# Substitutions in a minibinder against GrpE

The target is protein GrpE from Eubacteriales.

Target sequence: MAEGKHAMEKGKKEVKQETKESKQNDEIIEIKKENETLKIQLDETNDRLKRIAAEFDNYKKRNEKEKVGMYSSVMADVVSNFLPVIDNLEKAVASQTEDEGYKQGVELVLKQFKDVLKANGVTEIEAVGKTFDPELHEAVSLVVDENLGEKEVKEEYRKGYKIGDKVIRHSMVVVAN

Starting binder sequence: GYFKRFLRDMKEIKRDLERLYKKQLKSLEIAEQLEKVLEFYENNPELIEEIEEKFDEIEKKFQ

Structure prediction before any mutation:
């Protein structure tokens, strides 16, 4: 009678201890499941963030290219009206004159004009010494020159100008070979 | 805006041509050529404002 009561008490104590450990294990399993779900959600959110950032970068690059193109389009039409003036300045600088003060003055004004064009994104098209490119140059004559390469620009009769990738006016050139 | 500043810079170039050290006839001819282009815009102020509006629209679009 005393031994059975002692054994029954011991059995009750083991059952109570196992039930407490089983509840703690169930809580740990549930926390681990929640942790794994949160990790998956974090990874998915991070991937979405990276994709949005890349799309935003692409959008910014496209917008900048379009903005430059729109500025270039408006400005090219305006600048084309002024190009005959700079052409005459170029001729005045190239002319032989006995008045050195005048020549130096015209050279300074030509530089000022070029600086204004450059400040507005307008640059000269490279011509002499370059390979002829029909997108940049207009050939007004062809010559044979043994000292020059095939389709090399020998001489520039009139400067061409560009703004960004837009050609305002082609260079007029003499092409060798 | 941008275009009015560009026109102002061109007017300064015209004044510099007119003031050249010895006032050679050639420099006055070039100044007159530049004046004709500037007068086209001055006689058409609505075109100046149209061009300025295009630059303003570009700035707003890509702000």
């Amino acid at each position: 009678m005393a031994e059975g009561k002692h054994a029954m008490e011991k059995g009750k104590k083991e059952v109570k201890q196992e039930t407490k450990e089983s509840k703690q294990n169930d809580e740990i399993i549930e926390i681990k499941k929640e942790n794994e779900t949160l990790k998956i959600q974090l990874d998915e959110t991070n991937d979405r963030l990276k994709r949005i950032a890349a799309e935003f970068d692409n959008y910014k690059k496209r917008n900048e290219k379009e903005k430059v193109g729109m500025y270039s389009s408006v400005m090219a039409d305006v600048v084309s009206n002024f190009l005959p003036v700079i052409d005459n300045l170029e001729k005045a600088v190239a002319s032989q004159t006995e008045d050195e003060g005048y020549k130096q003055g015209v050279e300074l004004v030509l530089k000022q004009f070029k600086d204004v064009l450059k400040a507005n994104g307008v640059t000269e098209i490279e011509a002499v010494g370059k390979t002829f490119d029909p997108e940049l140059h207009e050939a007004v004559s062809l010559v044979v020159d043994e000292n020059l390469g095939e389709k090399e620009v020998k001489e520039e009769y009139r400067k061409g100008y560009k703004i960004g990738d837009k050609v305002i006016r082609h260079s007029m050139v003499v092409v060798a070979n | 805006g941008y275009f009015k500043r560009f026109l102002r810079d061109m007017k300064e170039i015209k004044r510099d041509l007119e003031r050249l050290y010895k006032k050679q006839l050639k420099s006055l001819e070039i100044a007159e050529q530049l004046e004709k282009v500037l007068e086209f815009y001055e006689n058409n102020p609505e075109l100046i404002e149209e061009i300025e509006e295009k630059f303003d629209e570009i700035e707003k679009k890509f702000q």

All structures and binding effects described here are computed predictions rather than experimental measurements.

## Step 1: F6Y

Binding to the target under F6Y is predicted to be impaired. Phe6, in the binder's first helix, sits against target Met75, Val78, Phe82, Val116 and Asn120, and Tyr6 keeps the same neighbours. The added hydroxyl is probably costly to bury in this mostly nonpolar pocket, where it gains no hydrogen bond. The starting design remains the parent, the best design so far, on which the next step is made.

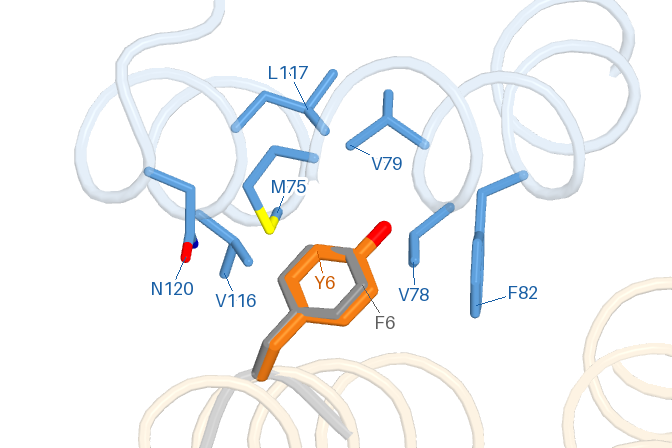
F6Y, with the old side chain in gray, the new one in orange, and nearby target residues, including Met75, Phe82 and Val116, in blue. Throughout, dashed lines are the polar contacts of just the one model drawn; a bond that most other predictions lack is treated as absent in the text.

## Step 2: K23Y, F55L, D56E

The modelled interaction of the K23Y, F55L, D56E variant loses a great deal of strength against the parent. Of these binder positions, only Phe55 in the third helix steadily touches the target in the parent, at Tyr71, Val74 and Met75. The variant cannot be placed reliably on GrpE, so its contacts are unknown and no single substitution can be blamed. None is kept.

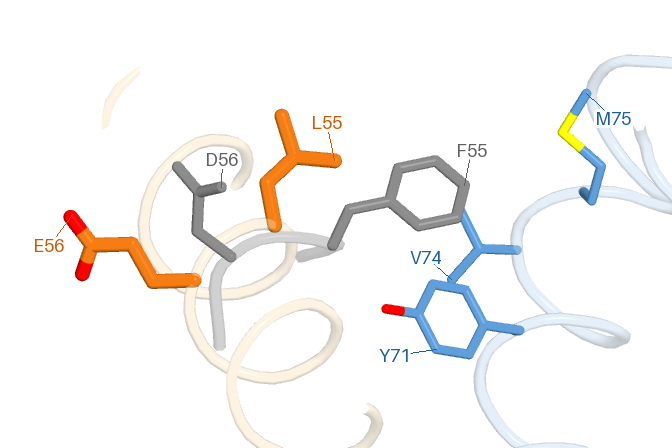
F55L and D56E laid onto the parent's pose, beside target Tyr71, Val74 and Met75.

## Step 3: R15E

As a variant of the parent, R15E is predicted to be a weaker binder. Neither side chain at this first-helix position has a lasting target contact, although nearby binder Ile13 loses its contact with target Val116. Reversing the charge may disturb the helix or its electrostatic surroundings, but the contacts offer no direct explanation. Arg15 stays.

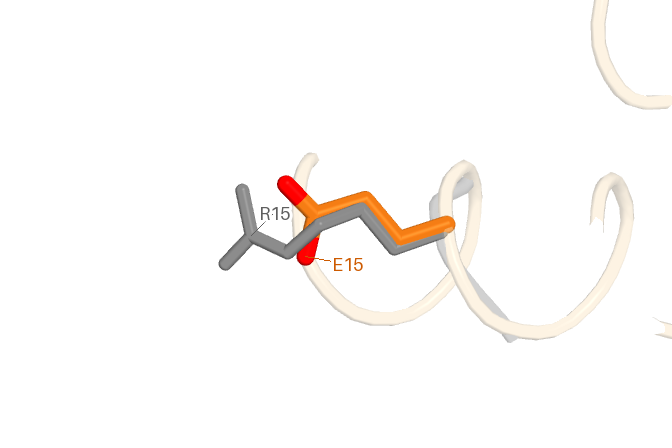
R15E on the binder, with no target residue near enough to draw.

## Step 4: K26V

Computed binding to the target improves under K26V. In the loop after the binder's first helix, Lys26 only grazes target Ala92 and Tyr102, while Val26 lightly touches target Val106.

More changes nearby. Binder Leu20 gains target Val109, binder Leu25 replaces Gln24 against target Tyr102, and binder Gln33 trades a hydrogen bond to the backbone of target Pro84 for packing against that residue. A compact nonpolar side chain may help the loop settle on this hydrophobic patch. The K26V design becomes the parent.

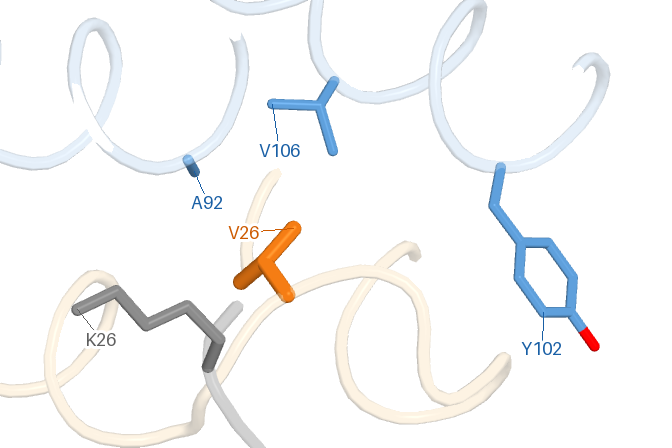
K26V with target Ala92, Tyr102 and Val106.

## Step 5: F55V

The interaction made by the F55V variant is expected to keep about the strength of the parent. Binder Phe55 rests on target Tyr71 and Val74, whereas the shorter valine scarcely reaches them or Met75. Binder Ile58 loses target Tyr71, but binder Phe3 and Phe6 gain target Met75 and Asn120, respectively, which may compensate. The ring at position 55 appears dispensable, though with no gain the parent stands.

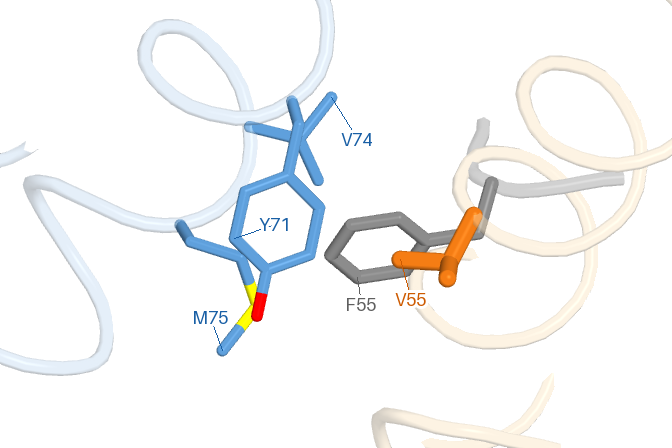
F55V with target Tyr71, Val74 and Met75.

## Step 6: Q24F

Q24F is predicted to make a far weaker binder than the parent. Gln24, in the binder's loop, has no persistent target contact in the parent, and the variant has no trustworthy bound arrangement, so contacts do not explain the loss. One possibility is that a bulky ring favors a different loop shape. The substitution is dropped.

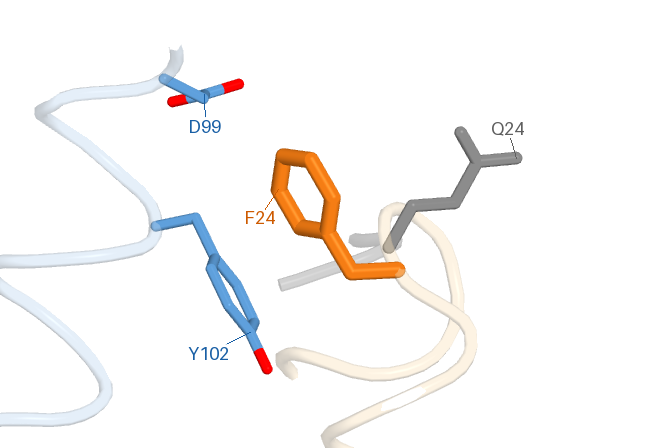
Q24F with target Asp99 and Tyr102.

## Step 7: F6M, Q33F, F62N

Predicted binding under F6M, Q33F and F62N is severely impaired. In the parent, binder Phe6 fills the pocket around target Phe82, and binder Gln33 lies on target Pro84 and Val85 while hydrogen bonding to Asn88. Binder Phe62 covers target Asn63, Glu66, Lys67 and Met70.

The variant's position on the target is uncertain. Removing the rings at 6 and 62 or the amide at 33 could each hurt, and this step cannot separate them. The parent is unchanged.

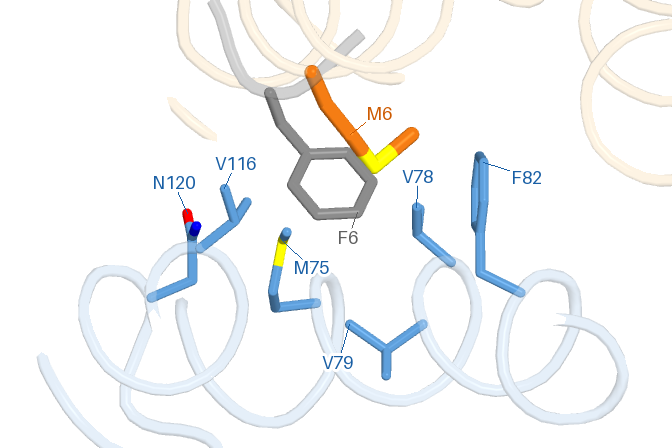
F6M laid onto the parent's pose, among target residues including Met75, Val78, Phe82 and Val116.

## Step 8: F6L, I51F, F62E

The computed interaction of the F6L, I51F, F62E variant is much weaker than the parent's, and no dependable complex emerges. Binder Phe6 and Phe62 again give up their rings, while binder Ile51, which touches target Val78, grows larger. An underfilled pocket, crowding at position 51 and repulsion between binder Glu62 and target Glu66 are all plausible, but none is isolated. The set is discarded.

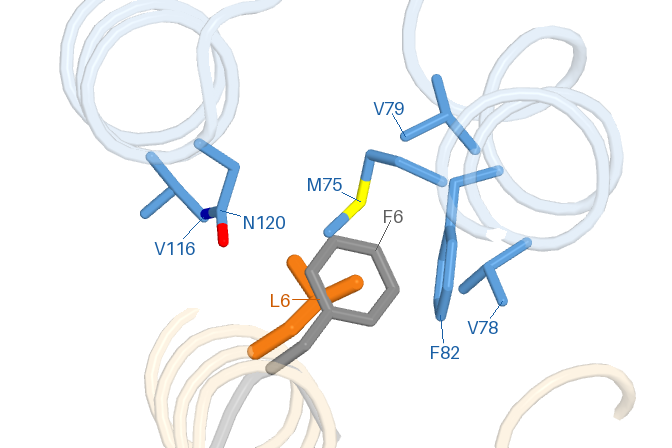
F6L among target residues including Met75, Val78, Phe82 and Val116.

## Step 9: I13Q, K23M, L25Y

With I13Q, K23M and L25Y, the design is expected to be a much weaker binder. Binder Ile13 lies against target Gln112, Phe113 and Val116, and Gln13 loses Val116. In the binder's loop, Tyr25 gives up the contact Leu25 has with target Tyr102, while Met23 reaches target Gly101 and Tyr102.

The hydrogen bond from binder Asp16 to target Gln112 also goes, as does the contact of binder Leu20 with target Val109. A polar group on the helix's hydrophobic face and a rearranged loop may both contribute. The parent is retained.

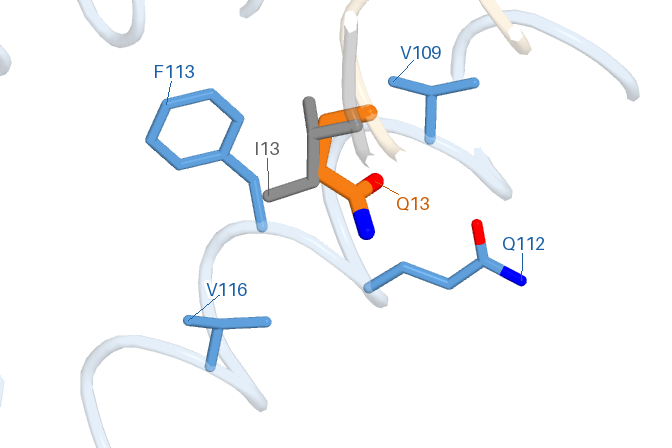
I13Q with target Val109, Gln112, Phe113 and Val116.

## Step 10: I30E, E59V, F62N

Binding under I30E, E59V and F62N is predicted to fall sharply. Ile30, in the binder's second helix, touches target Asn88 and Leu89, while Glu30 keeps only Leu89 and brings a charge beside it. Binder Val59 loses the salt bridge that Glu59 makes to target Lys67, along with its hydrogen bond and packing with target Tyr71. Binder Asn62 holds none of the contacts of Phe62. Any of these losses could matter, and the variant is set aside.

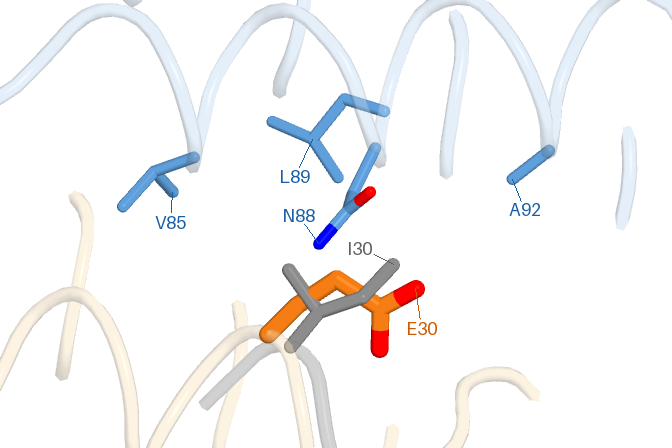
I30E with target Val85, Asn88, Leu89 and Ala92.

## Step 11: I30M

The modelled interaction of the I30M variant gains strength over the parent. Binder Met30 meets target Asn88 and Leu89 just as Ile30 does, so no new partner accounts for the gain. Methionine is also nonpolar but is unbranched and more flexible, and may fit the same surface more comfortably. The parent now carries K26V and I30M.

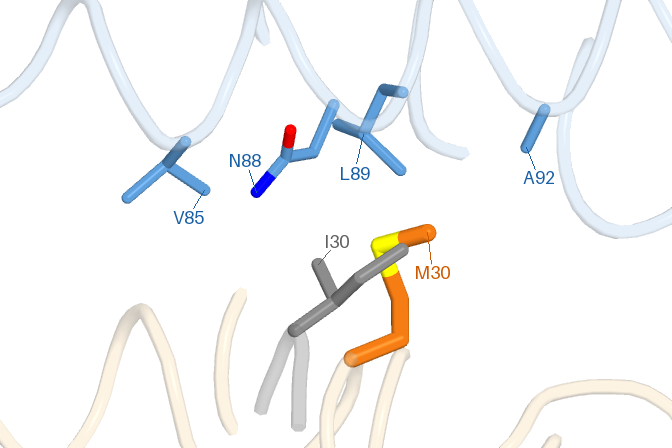
I30M with target Val85, Asn88, Leu89 and Ala92.

## Step 12: K23Y

As a variant of the parent, K23Y is predicted to be about equally effective at binding. Position 23 ends the binder's first helix, and neither lysine nor tyrosine engages the target steadily there. The ring presumably finds little to bury itself against. Lys23 is kept.

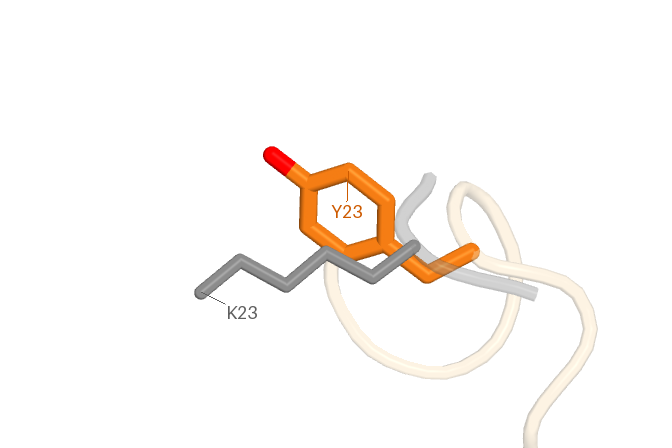
K23Y on the binder, with no target residue close enough to show.

## Step 13: L20V, M30Y, Q33N

Computed binding is greatly impaired under L20V, M30Y and Q33N. Binder Tyr30 keeps target Asn88 and Leu89, adds Ala92 and hydrogen bonds to Tyr102. However, binder Val20 retains target Gly105 but loses Val109, and binder Asn33 only skims target Val85 and Asn88, without the hydrogen bond of Gln33.

The shortened side chains may cost more than the tyrosine adds, or the tyrosine may itself fit poorly despite its extra contacts. The parent stays.

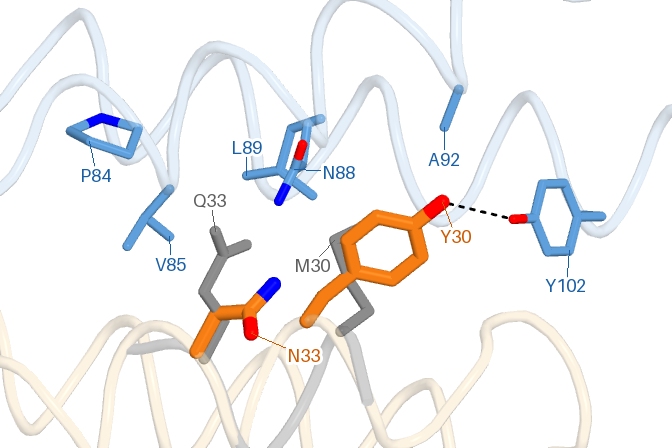
M30Y and Q33N with target Pro84, Val85, Asn88, Leu89, Ala92 and Tyr102.

## Step 14: F55L

The F55L variant roughly keeps the predicted interaction strength of the parent. Binder Leu55 covers target Tyr71, Val74 and Met75 as Phe55 does, although binder Phe6 loses target Met75. As with valine, an aliphatic side chain seems sufficient here. The parent is not replaced.

Since F55L and K23Y are each neutral alone, the loss in step 2 may reflect D56E, the combination, or the earlier parent.

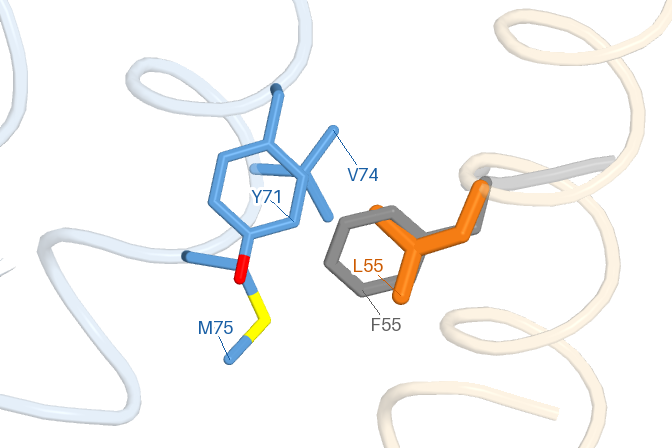
F55L with target Tyr71, Val74 and Met75.

## Step 15: D16N, S27P, F55L

The D16N, S27P, F55L variant is predicted to be a stronger binder than the parent. Binder Asn16 preserves the hydrogen bond to target Gln112, and binder Leu55 again meets target Tyr71, Val74 and Met75. Loop position 27 has no stable target contact before or after. Target Met75 now touches binder Phe3 in place of Phe6.

F55L alone is neutral on this same parent, so the gain probably involves D16N, S27P or the combination. Proline may stiffen the loop, and a neutral amide may be easier to bury than a carboxylate, but the contacts do not decide this. All three substitutions join the parent.

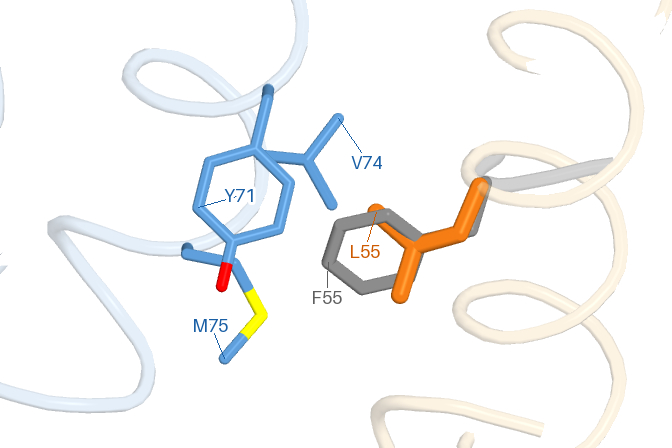
F55L in the combined variant, beside target Tyr71, Val74 and Met75.

## Step 16: K23Y, L38I, K61R

Modelled binding is about preserved under K23Y, L38I and K61R. Binder Tyr23 brushes target Tyr102, and binder Arg61 maintains the salt bridge to target Glu66. Binder Ile38 touches target Phe82 more faintly than Leu38 does, while binder Tyr41 gains packing with target Val78 and a hydrogen bond to Asn81. Small gains and losses may cancel. Nothing is carried forward.

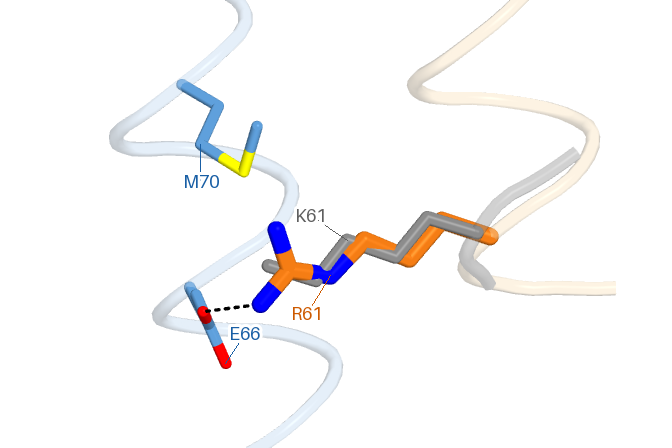
K61R in the combined variant, beside target Glu66 and Met70.

## Step 17: K61R

The interaction made by K61R alone is expected to be about as strong as the parent's. Near the end of the binder's third helix, Lys61 forms a salt bridge with target Glu66, whereas Arg61 here leans on target Met70 instead. Arginine variants come out level with or without the bridge, suggesting that this ion pair is not essential. Lys61 remains.

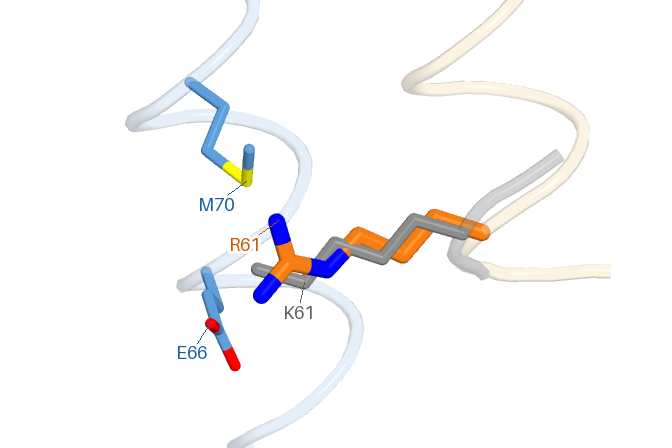
K61R with target Glu66 and Met70.

## Step 18: K23Y

On the current parent, K23Y is computed to be a similarly effective binder. As in step 12, neither Lys23 nor Tyr23 of the binder holds a target contact. The position appears to tolerate tyrosine even with Pro27 in the adjoining loop. The substitution is not adopted.

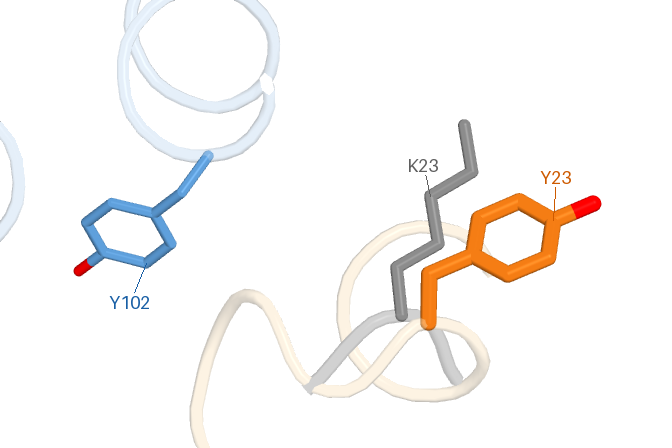
K23Y with target Tyr102.

## Step 19: Y41Q

Binding to the target under Y41Q is predicted to be strongly impaired. Tyr41, in the binder's second helix, rests against target Phe82, while Gln41 loses that contact and only just reaches target Asn81. Binder Phe6, Met10, Leu34, Val37 and Leu38 also surround target Phe82, so the tyrosine ring probably closes a hydrophobic cluster that a flexible polar side chain leaves open. Tyr41 is retained.

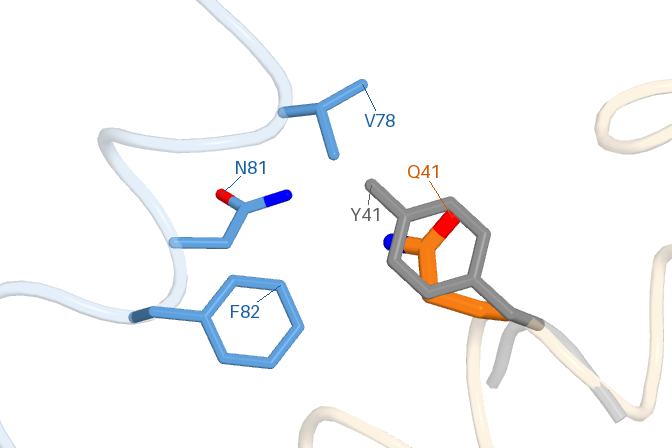
Y41Q with target Val78, Asn81 and Phe82.

## The design with D16N, K26V, S27P, I30M and F55L

The best design overall comes from step 15. It is predicted to bind far better than the starting design, and its interface is modelled with confidence.

Final binder sequence: GYFKRFLRDMKEIKRNLERLYKKQLVPLEMAEQLEKVLEFYENNPELIEEIEEKLDEIEKKFQ

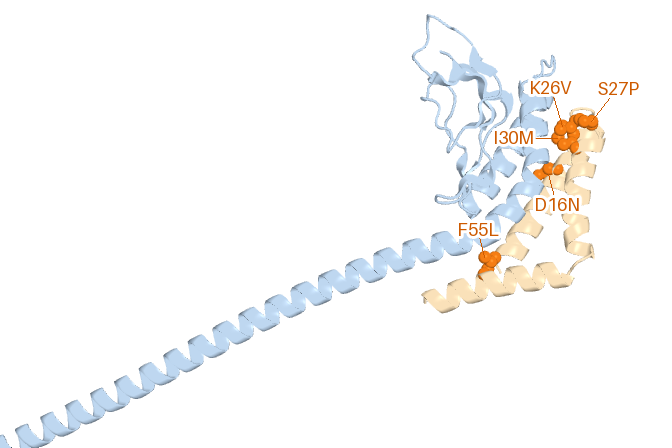
The whole final complex, with GrpE in pale blue, the binder in pale orange, and the side chains that differ from the start as orange spheres.

## What GrpE wants from a binder

The predictions favor a continuous hydrophobic face along the target's helices, centred on target Phe82. The clearest evidence is for a ring at binder position 41, where tyrosine far outperforms glutamine, and for phenylalanine over tyrosine at position 6. Binder Met10, Leu34, Val37 and Leu38 complete this cluster. Binder Phe3 extends it to target Met75 and Val78, and binder Ile13, Leu17 and Leu20 follow the target helix from Gly105 to Phe113.

Around the binder's loop, the predictions favor valine over lysine at 26 and methionine over isoleucine at 30. Asn16 and Pro27 are supported only as part of a combination. Amides suit the polar edges in the model, with binder Asn16 hydrogen bonding to target Gln112 and binder Gln33 to target Asn88.

On the binder's third helix, position 55 accepts phenylalanine, leucine or valine, and position 61 accepts lysine or arginine. Binder Glu59 pairs with target Lys67, and binder Phe62 lies across target Asn63, Glu66, Lys67 and Met70. Every variant replacing binder Ile13, Leu20, Leu25, Gln33, Glu59 or Phe62 fares far worse, so these are prudent to keep, although none is tested alone.

The predictions argue against adding polar or charged groups to the hydrophobic face. They also disfavor glutamate at binder position 15 and phenylalanine at 24, which shows that a residue without steady target contacts is not necessarily free to change.